# Designing a nanobody against octopus profilin

Target, octopus profilin: MNSLAFAPASHYHQNSSWKKWLEHLLKNFKNLELREAGLVLHSGLTLSRSKGFKITNKELQHIGNCFCDPTIELISLNGITYCIKVFTPTQLVAFNGARYVVISKTQSMFIILLCSSPKKSRALSDWLKIAASKIIDPQP

Starting nanobody: EVQLQASGGGLVQAGGSLRLSCAASRSISSFFTMGWYRQAPGKQRELVASIFDGGFTNYPDSVKGRFAISRDNAENTVYLQMNSLKPEDTAVYYCNTLNYGAEEFWGQGTQVTVSS

The site is largely helical. It includes target W18, W21 and H24 on one stretch, W127, I130, A131 and K134 on another, and the loop residues I135 and I136. Numbering is sequential along each chain rather than by an antibody scheme.

All structures and binding effects here are computed, not measured, and may be mistaken. Every substitution is in the nanobody, and each variant is compared with the parent sequence, the best design up to that point.

## 1. Positions 53, 59 and 104

What follows from D to Y at position 53, Y to A at 59 and E to I at 104?

The variant scores far below the parent sequence, with no reliable pose. In the parent, CDR2's D53 hydrogen-bonds to target H24, CDR3's E104 forms a salt bridge with target K134, and Y59 only grazes the target. Removing both carboxylates may be costly, but their effects cannot be separated.

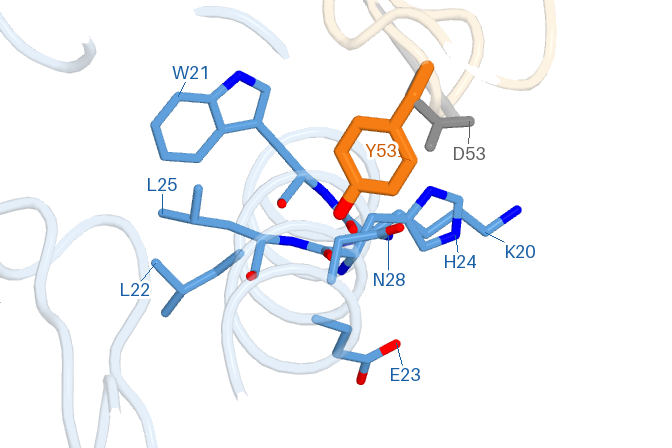
D to Y at position 53, overlaid on the parent pose near target W21, H24 and N28, with the old side chain gray, the new orange and the target blue. The close-ups each come from a single predicted structure, whose polar contacts are dashed; some don't hold up in repeat predictions, and the text doesn't count them.

## 2. Positions 50 and 99

How do S to K at position 50 and N to R at 99 fare?

They underperform badly in silico, leaving the binding mode uncertain. The parent's small S50, in CDR2, hydrogen-bonds to the backbone of target K134, while CDR3's N99 bonds through its own backbone to target W127. Long, positive side chains may crowd this area or repel the target lysine.

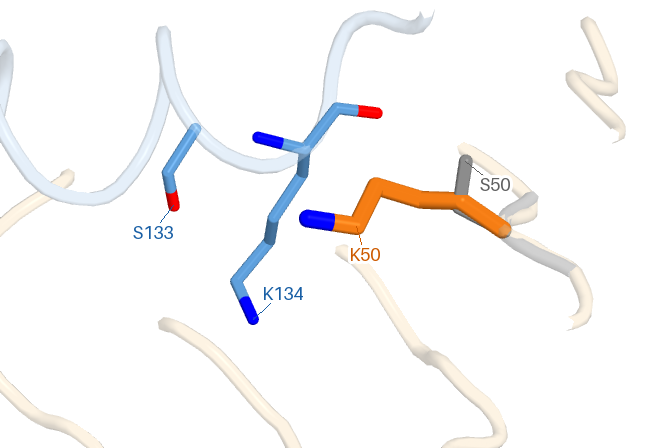
S to K at position 50, overlaid on the parent pose beside target S133 and K134.

## 3. Positions 52, 56 and 59

What about F to L at positions 52 and 56, with Y to R at 59?

This CDR2 variant scores below the parent. L56 still touches target S17 and W18, and L52 keeps target W21 and I135 but loses K134. Nanobody N58 also loses its hydrogen bond to target I136. Leucine may cover this tryptophan-rich surface less fully than an aromatic ring.

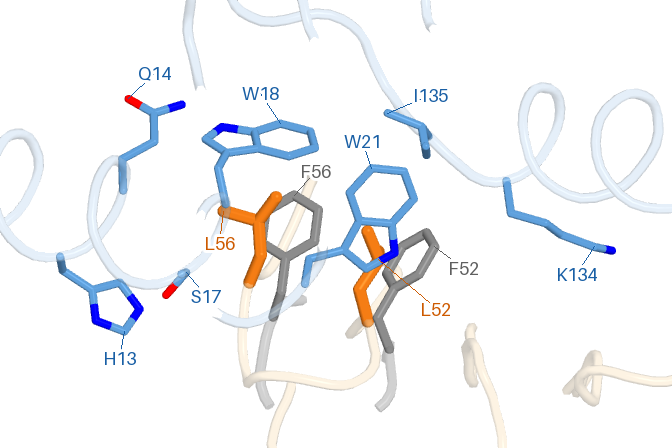
F to L at positions 52 and 56, with target S17, W18, W21, K134 and I135.

## 4. Positions 32 and 58

What happens with F to W at position 32 and N to R at 58?

The pair underperforms in silico, and the nanobody docks elsewhere. CDR1's position 32 leaves target W21, W127 and A131 for a patch around V86 and R122. CDR2's position 58 leaves target I136 for C66, P70 and F87. Either larger side chain might fit the original site poorly.

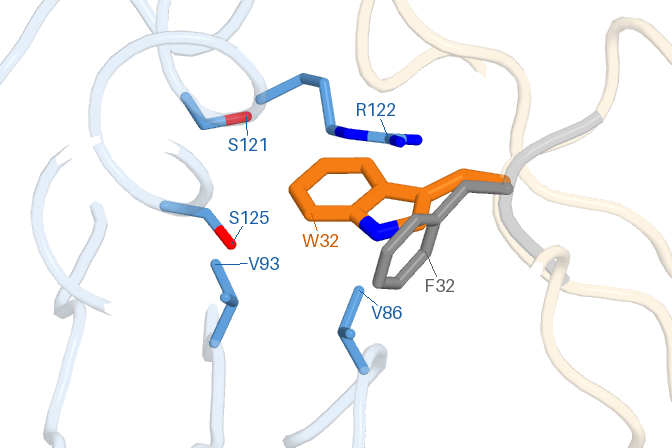
F to W at position 32 near target V86, V93 and R122, with the old binder overlaid on the new pose.

## 5. Positions 32 and 104

How does F to I at position 32 do alongside E to K at 104?

It falls far below the parent, and no dependable pose emerges. Isoleucine removes the ring that lay against target W21 and W127. Lysine puts a positive charge where glutamate paired with target K134. Either could explain the drop.

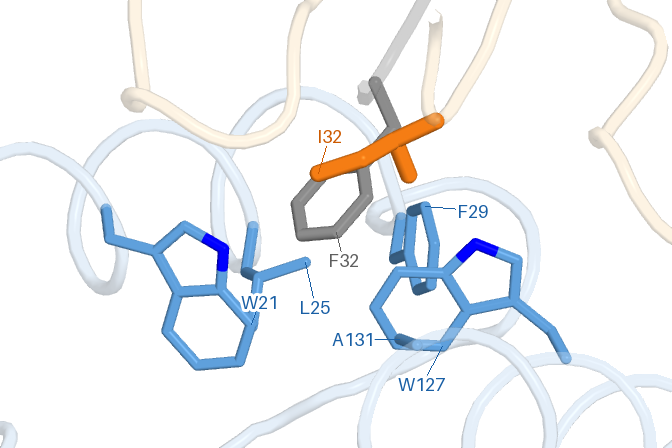
F to I at position 32, with target W21, W127 and A131.

## 6. Position 54

What does G to Q at position 54 do?

It underperforms the parent in silico. Like glycine, the glutamine only brushes target K20 and H24, now also W21. Nanobody Y100 gains a hydrogen bond to target H24, but F52 loses target K134. This CDR2 turn may need glycine's backbone flexibility.

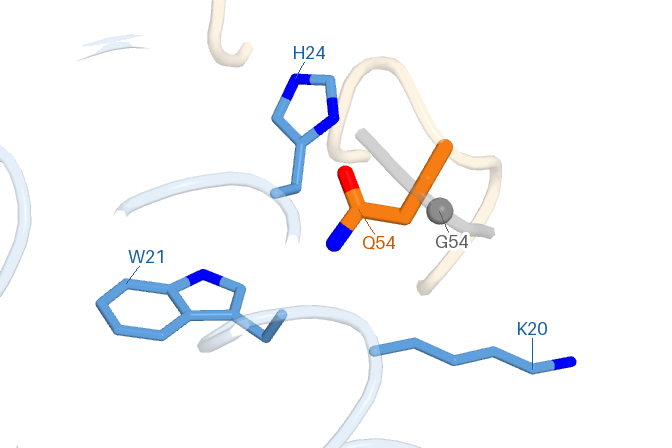
G to Q at position 54, with target K20, W21 and H24.

## 7. Positions 53, 58 and 104

What comes of D to S at position 53, N to D at 58 and E to G at 104?

The score lands far below the parent's, without a trustworthy pose. The carboxylates facing target H24 and K134 are gone again. Aspartate also lacks the amide with which N58 could donate a hydrogen bond to the backbone of target I136. Any of these may contribute.

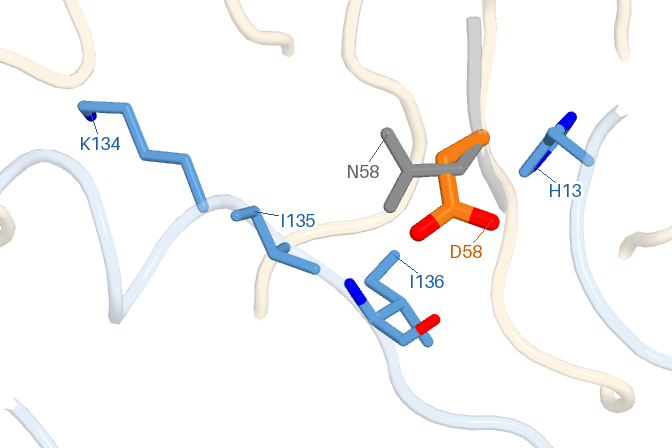
N to D at position 58, overlaid on the parent pose near target K134, I135 and I136.

## 8. Positions 58 and 99

And N to Q at position 58 with N to S at 99?

This variant outperforms the parent in silico and takes its place. Q58 keeps the hydrogen bond to target I136 and now reaches target W18, plausibly through its extra length. S99 preserves the backbone bond to target W127. Nanobody E104 gains packing against target K134, while F52 loses it. Neither substitution can take sole credit.

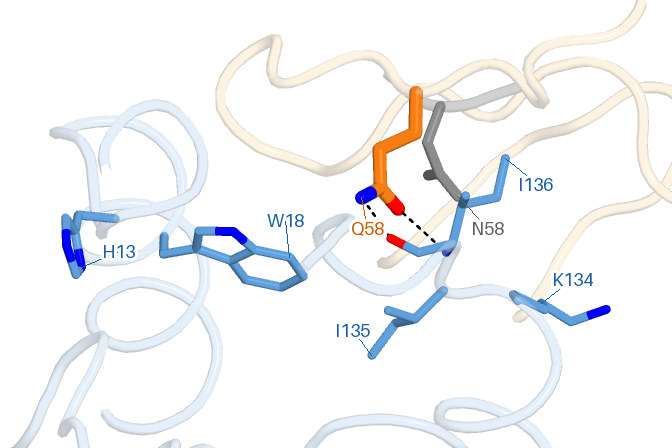
N to Q at position 58, with target W18 and I136.

## 9. Position 29

Does S to L at position 29 matter?

The score is about level, so the parent stays. Neither residue at this CDR1 position makes lasting contact with profilin. Nanobody Q58 loses touch with target W18, at no evident cost.

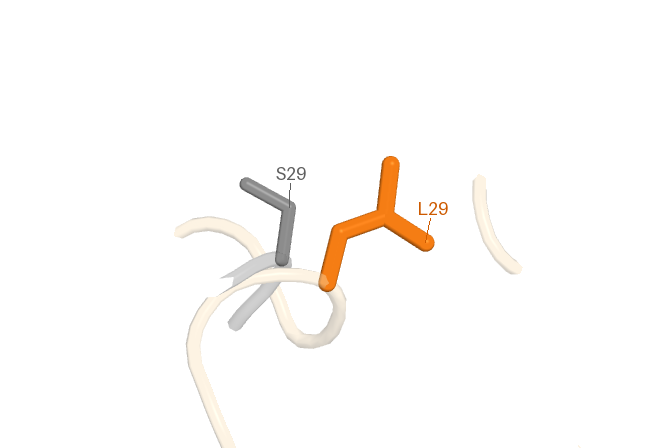
S to L at position 29, with no target residue near enough to draw.

## 10. Positions 33 and 59

What results from T to I at position 33 and Y to K at 59?

The variant roughly ties with the parent and is not kept. I33, in CDR1, rests against target K134 as threonine did, and position 59 remains marginal. Framework residues L47 and P60 lose contact with target K134 and I136, respectively, with little apparent effect.

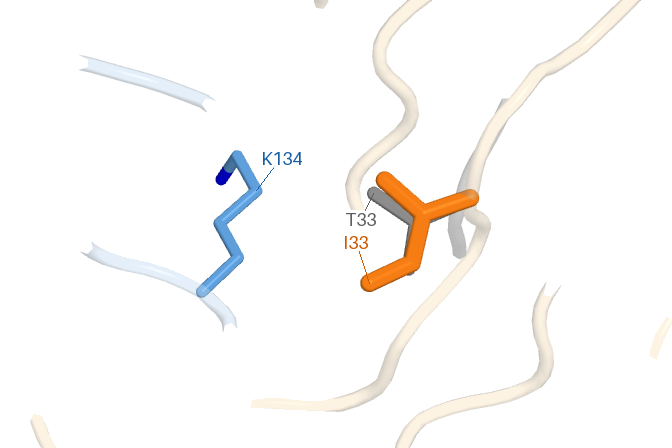
T to I at position 33, beside target K134.

## 11. Positions 31, 33 and 103

How do F to L at position 31, T to N at 33 and E to T at 103 perform?

Together they score above the parent, and all are carried forward. N33 still meets target K134, while positions 31 in CDR1 and 103 in CDR3 make no sustained contact. Nanobody F52 regains packing against target K134 as E104 loses it. These small changes do not clearly explain the gain.

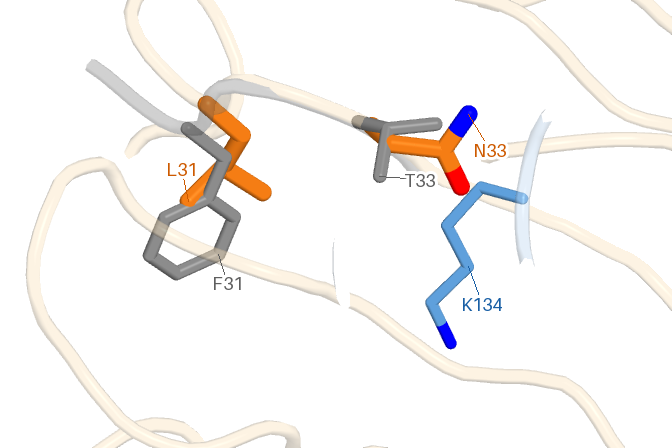
T to N at position 33 and F to L at 31, with target K134.

## 12. Position 52

What does F to L at position 52 do alone?

It underperforms in silico. Phenylalanine spans target W21, K134 and I135, whereas leucine holds only W21. Nanobody Y100 also loses target H24. With this substitution isolated, the ring appears valuable for bridging the two stretches of the site.

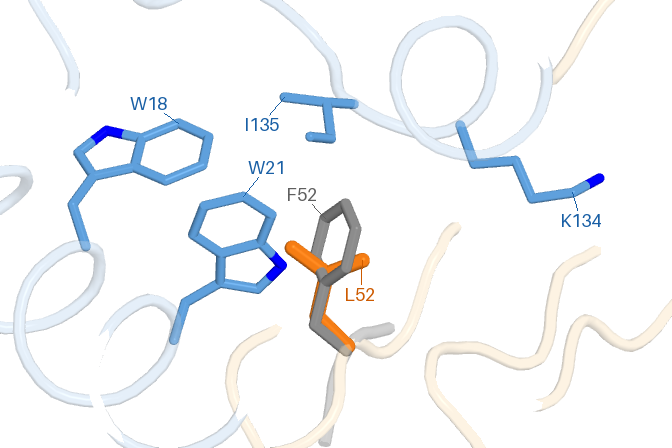
F to L at position 52, with target W18, W21, K134 and I135.

## 13. Position 29

How does S to L at position 29 behave in the current parent?

Again the score hardly moves, and serine stays. The side chain still has no lasting partner on profilin.

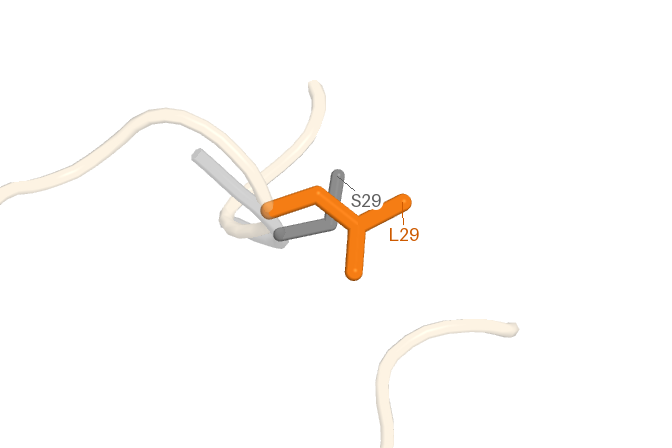
S to L at position 29, with no target residue in drawing range.

## 14. Position 34

What is the effect of M to W at position 34?

The variant outperforms the parent in silico and replaces it. Neither side chain holds a contact with profilin, so the interface offers no explanation. This position usually faces the nanobody's core, where tryptophan might help support CDR1.

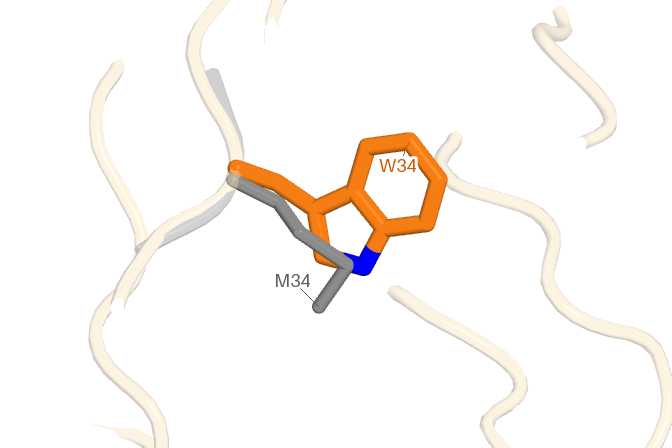
M to W at position 34, with no target residue close enough to show.

## 15. Positions 32, 59 and 104

What about F to Y at position 32, Y to R at 59 and E to T at 104?

The combination scores below the parent. Y32 keeps the ring's packing and adds hydrogen bonds to target W21 and the A131 backbone, while R59 stays peripheral. T104, however, gives up packing on target I130 and the salt bridge to K134. That loss may outweigh the new bonds.

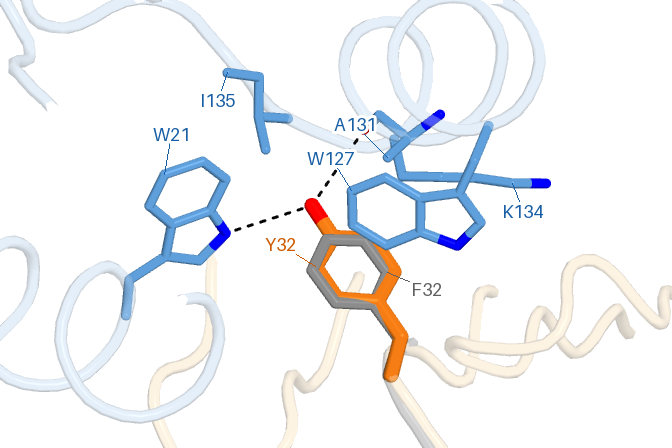
F to Y at position 32, with target W21, W127, A131 and K134.

## 16. Position 96

How does N to W at position 96 turn out?

It underperforms heavily in silico. CDR3's N96 hydrogen-bonds to target K134, whereas tryptophan merely presses against it. Nanobody N33 and L47 lose contact with that lysine, and S50 loses its bond to the lysine's backbone. The bulky ring probably disrupts a close-fitting polar pocket.

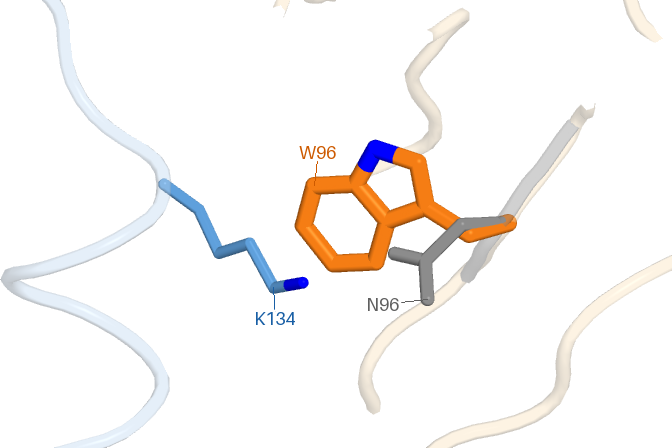
N to W at position 96, beside target K134.

## 17. Positions 33 and 98

What happens with N to Y at position 33 and L to H at 98?

The variant scores far below the parent, and the pose shifts. Y33 still touches target K134. H98, in CDR3, gains a hydrogen bond to it but loses leucine's contacts with target W127 and A131. Nanobody F32 also leaves target W21. Lost hydrophobic packing, crowding by tyrosine or both may be responsible.

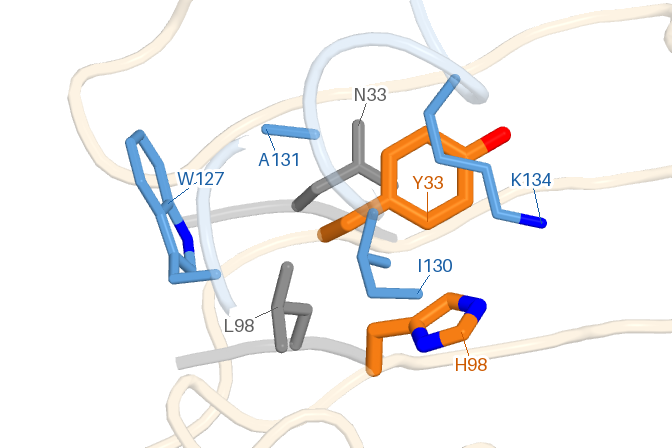
L to H at position 98 and N to Y at 33, with target W127, I130, A131 and K134.

## 18. Positions 52, 59 and 100

What follows from F to W at position 52, Y to F at 59 and Y to S at 100?

The variant falls far below the parent, with a displaced pose. W52 extends to target W127 and A131, while nanobody F32 loses target W21 and A131. F59 remains marginal. CDR3's Y100 covered target H24, L25, N28, F29 and W127, but serine keeps only F29. Both that shrinkage and competition between the rings at 52 and 32 could hurt.

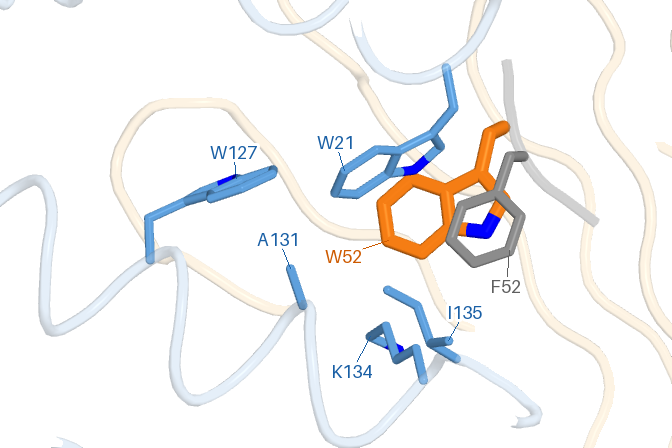
F to W at position 52, with target W21, W127, A131, K134 and I135.

## What this target wants from a binder

The best design is variant 14, which scores far above the start and has a confidently predicted interface. It carries L31, N33, W34, Q58, S99 and T103.

Final nanobody: EVQLQASGGGLVQAGGSLRLSCAASRSISSLFNWGWYRQAPGKQRELVASIFDGGFTQYPDSVKGRFAISRDNAENTVYLQMNSLKPEDTAVYYCNTLSYGATEFWGQGTQVTVSS

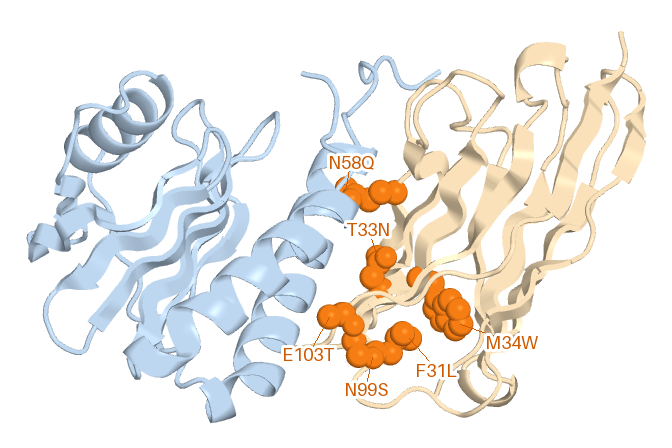
The final complex, with profilin pale blue, the nanobody pale orange and side chains that differ from the start as orange spheres.

The predictions favor aromatic and hydrophobic cover over the target's helices. Nanobody F32 and F52 share target W21, F56 lies against W18, L98 covers W127 through K134, and Y100 spreads across H24 to F29. Among these, only F52 is tested alone, where it beats leucine.

They also favor compact polar partners around target K134: hydrogen bonds from nanobody Y37 and N96, a bond from S50 to its backbone, and a salt bridge from E104. Along the rim, the preferred design has D53 against target H24, glycine at 54, and glutamine at 58 bonding to the target I136 backbone. Tryptophan at 34 helps without direct contact, while position 29 accepts serine or leucine.

The predictions argue against bulk at 96, glutamine at 54 and trading broad packing for a new hydrogen bond. Every variant that replaces E104 also underperforms, although each carries other substitutions too.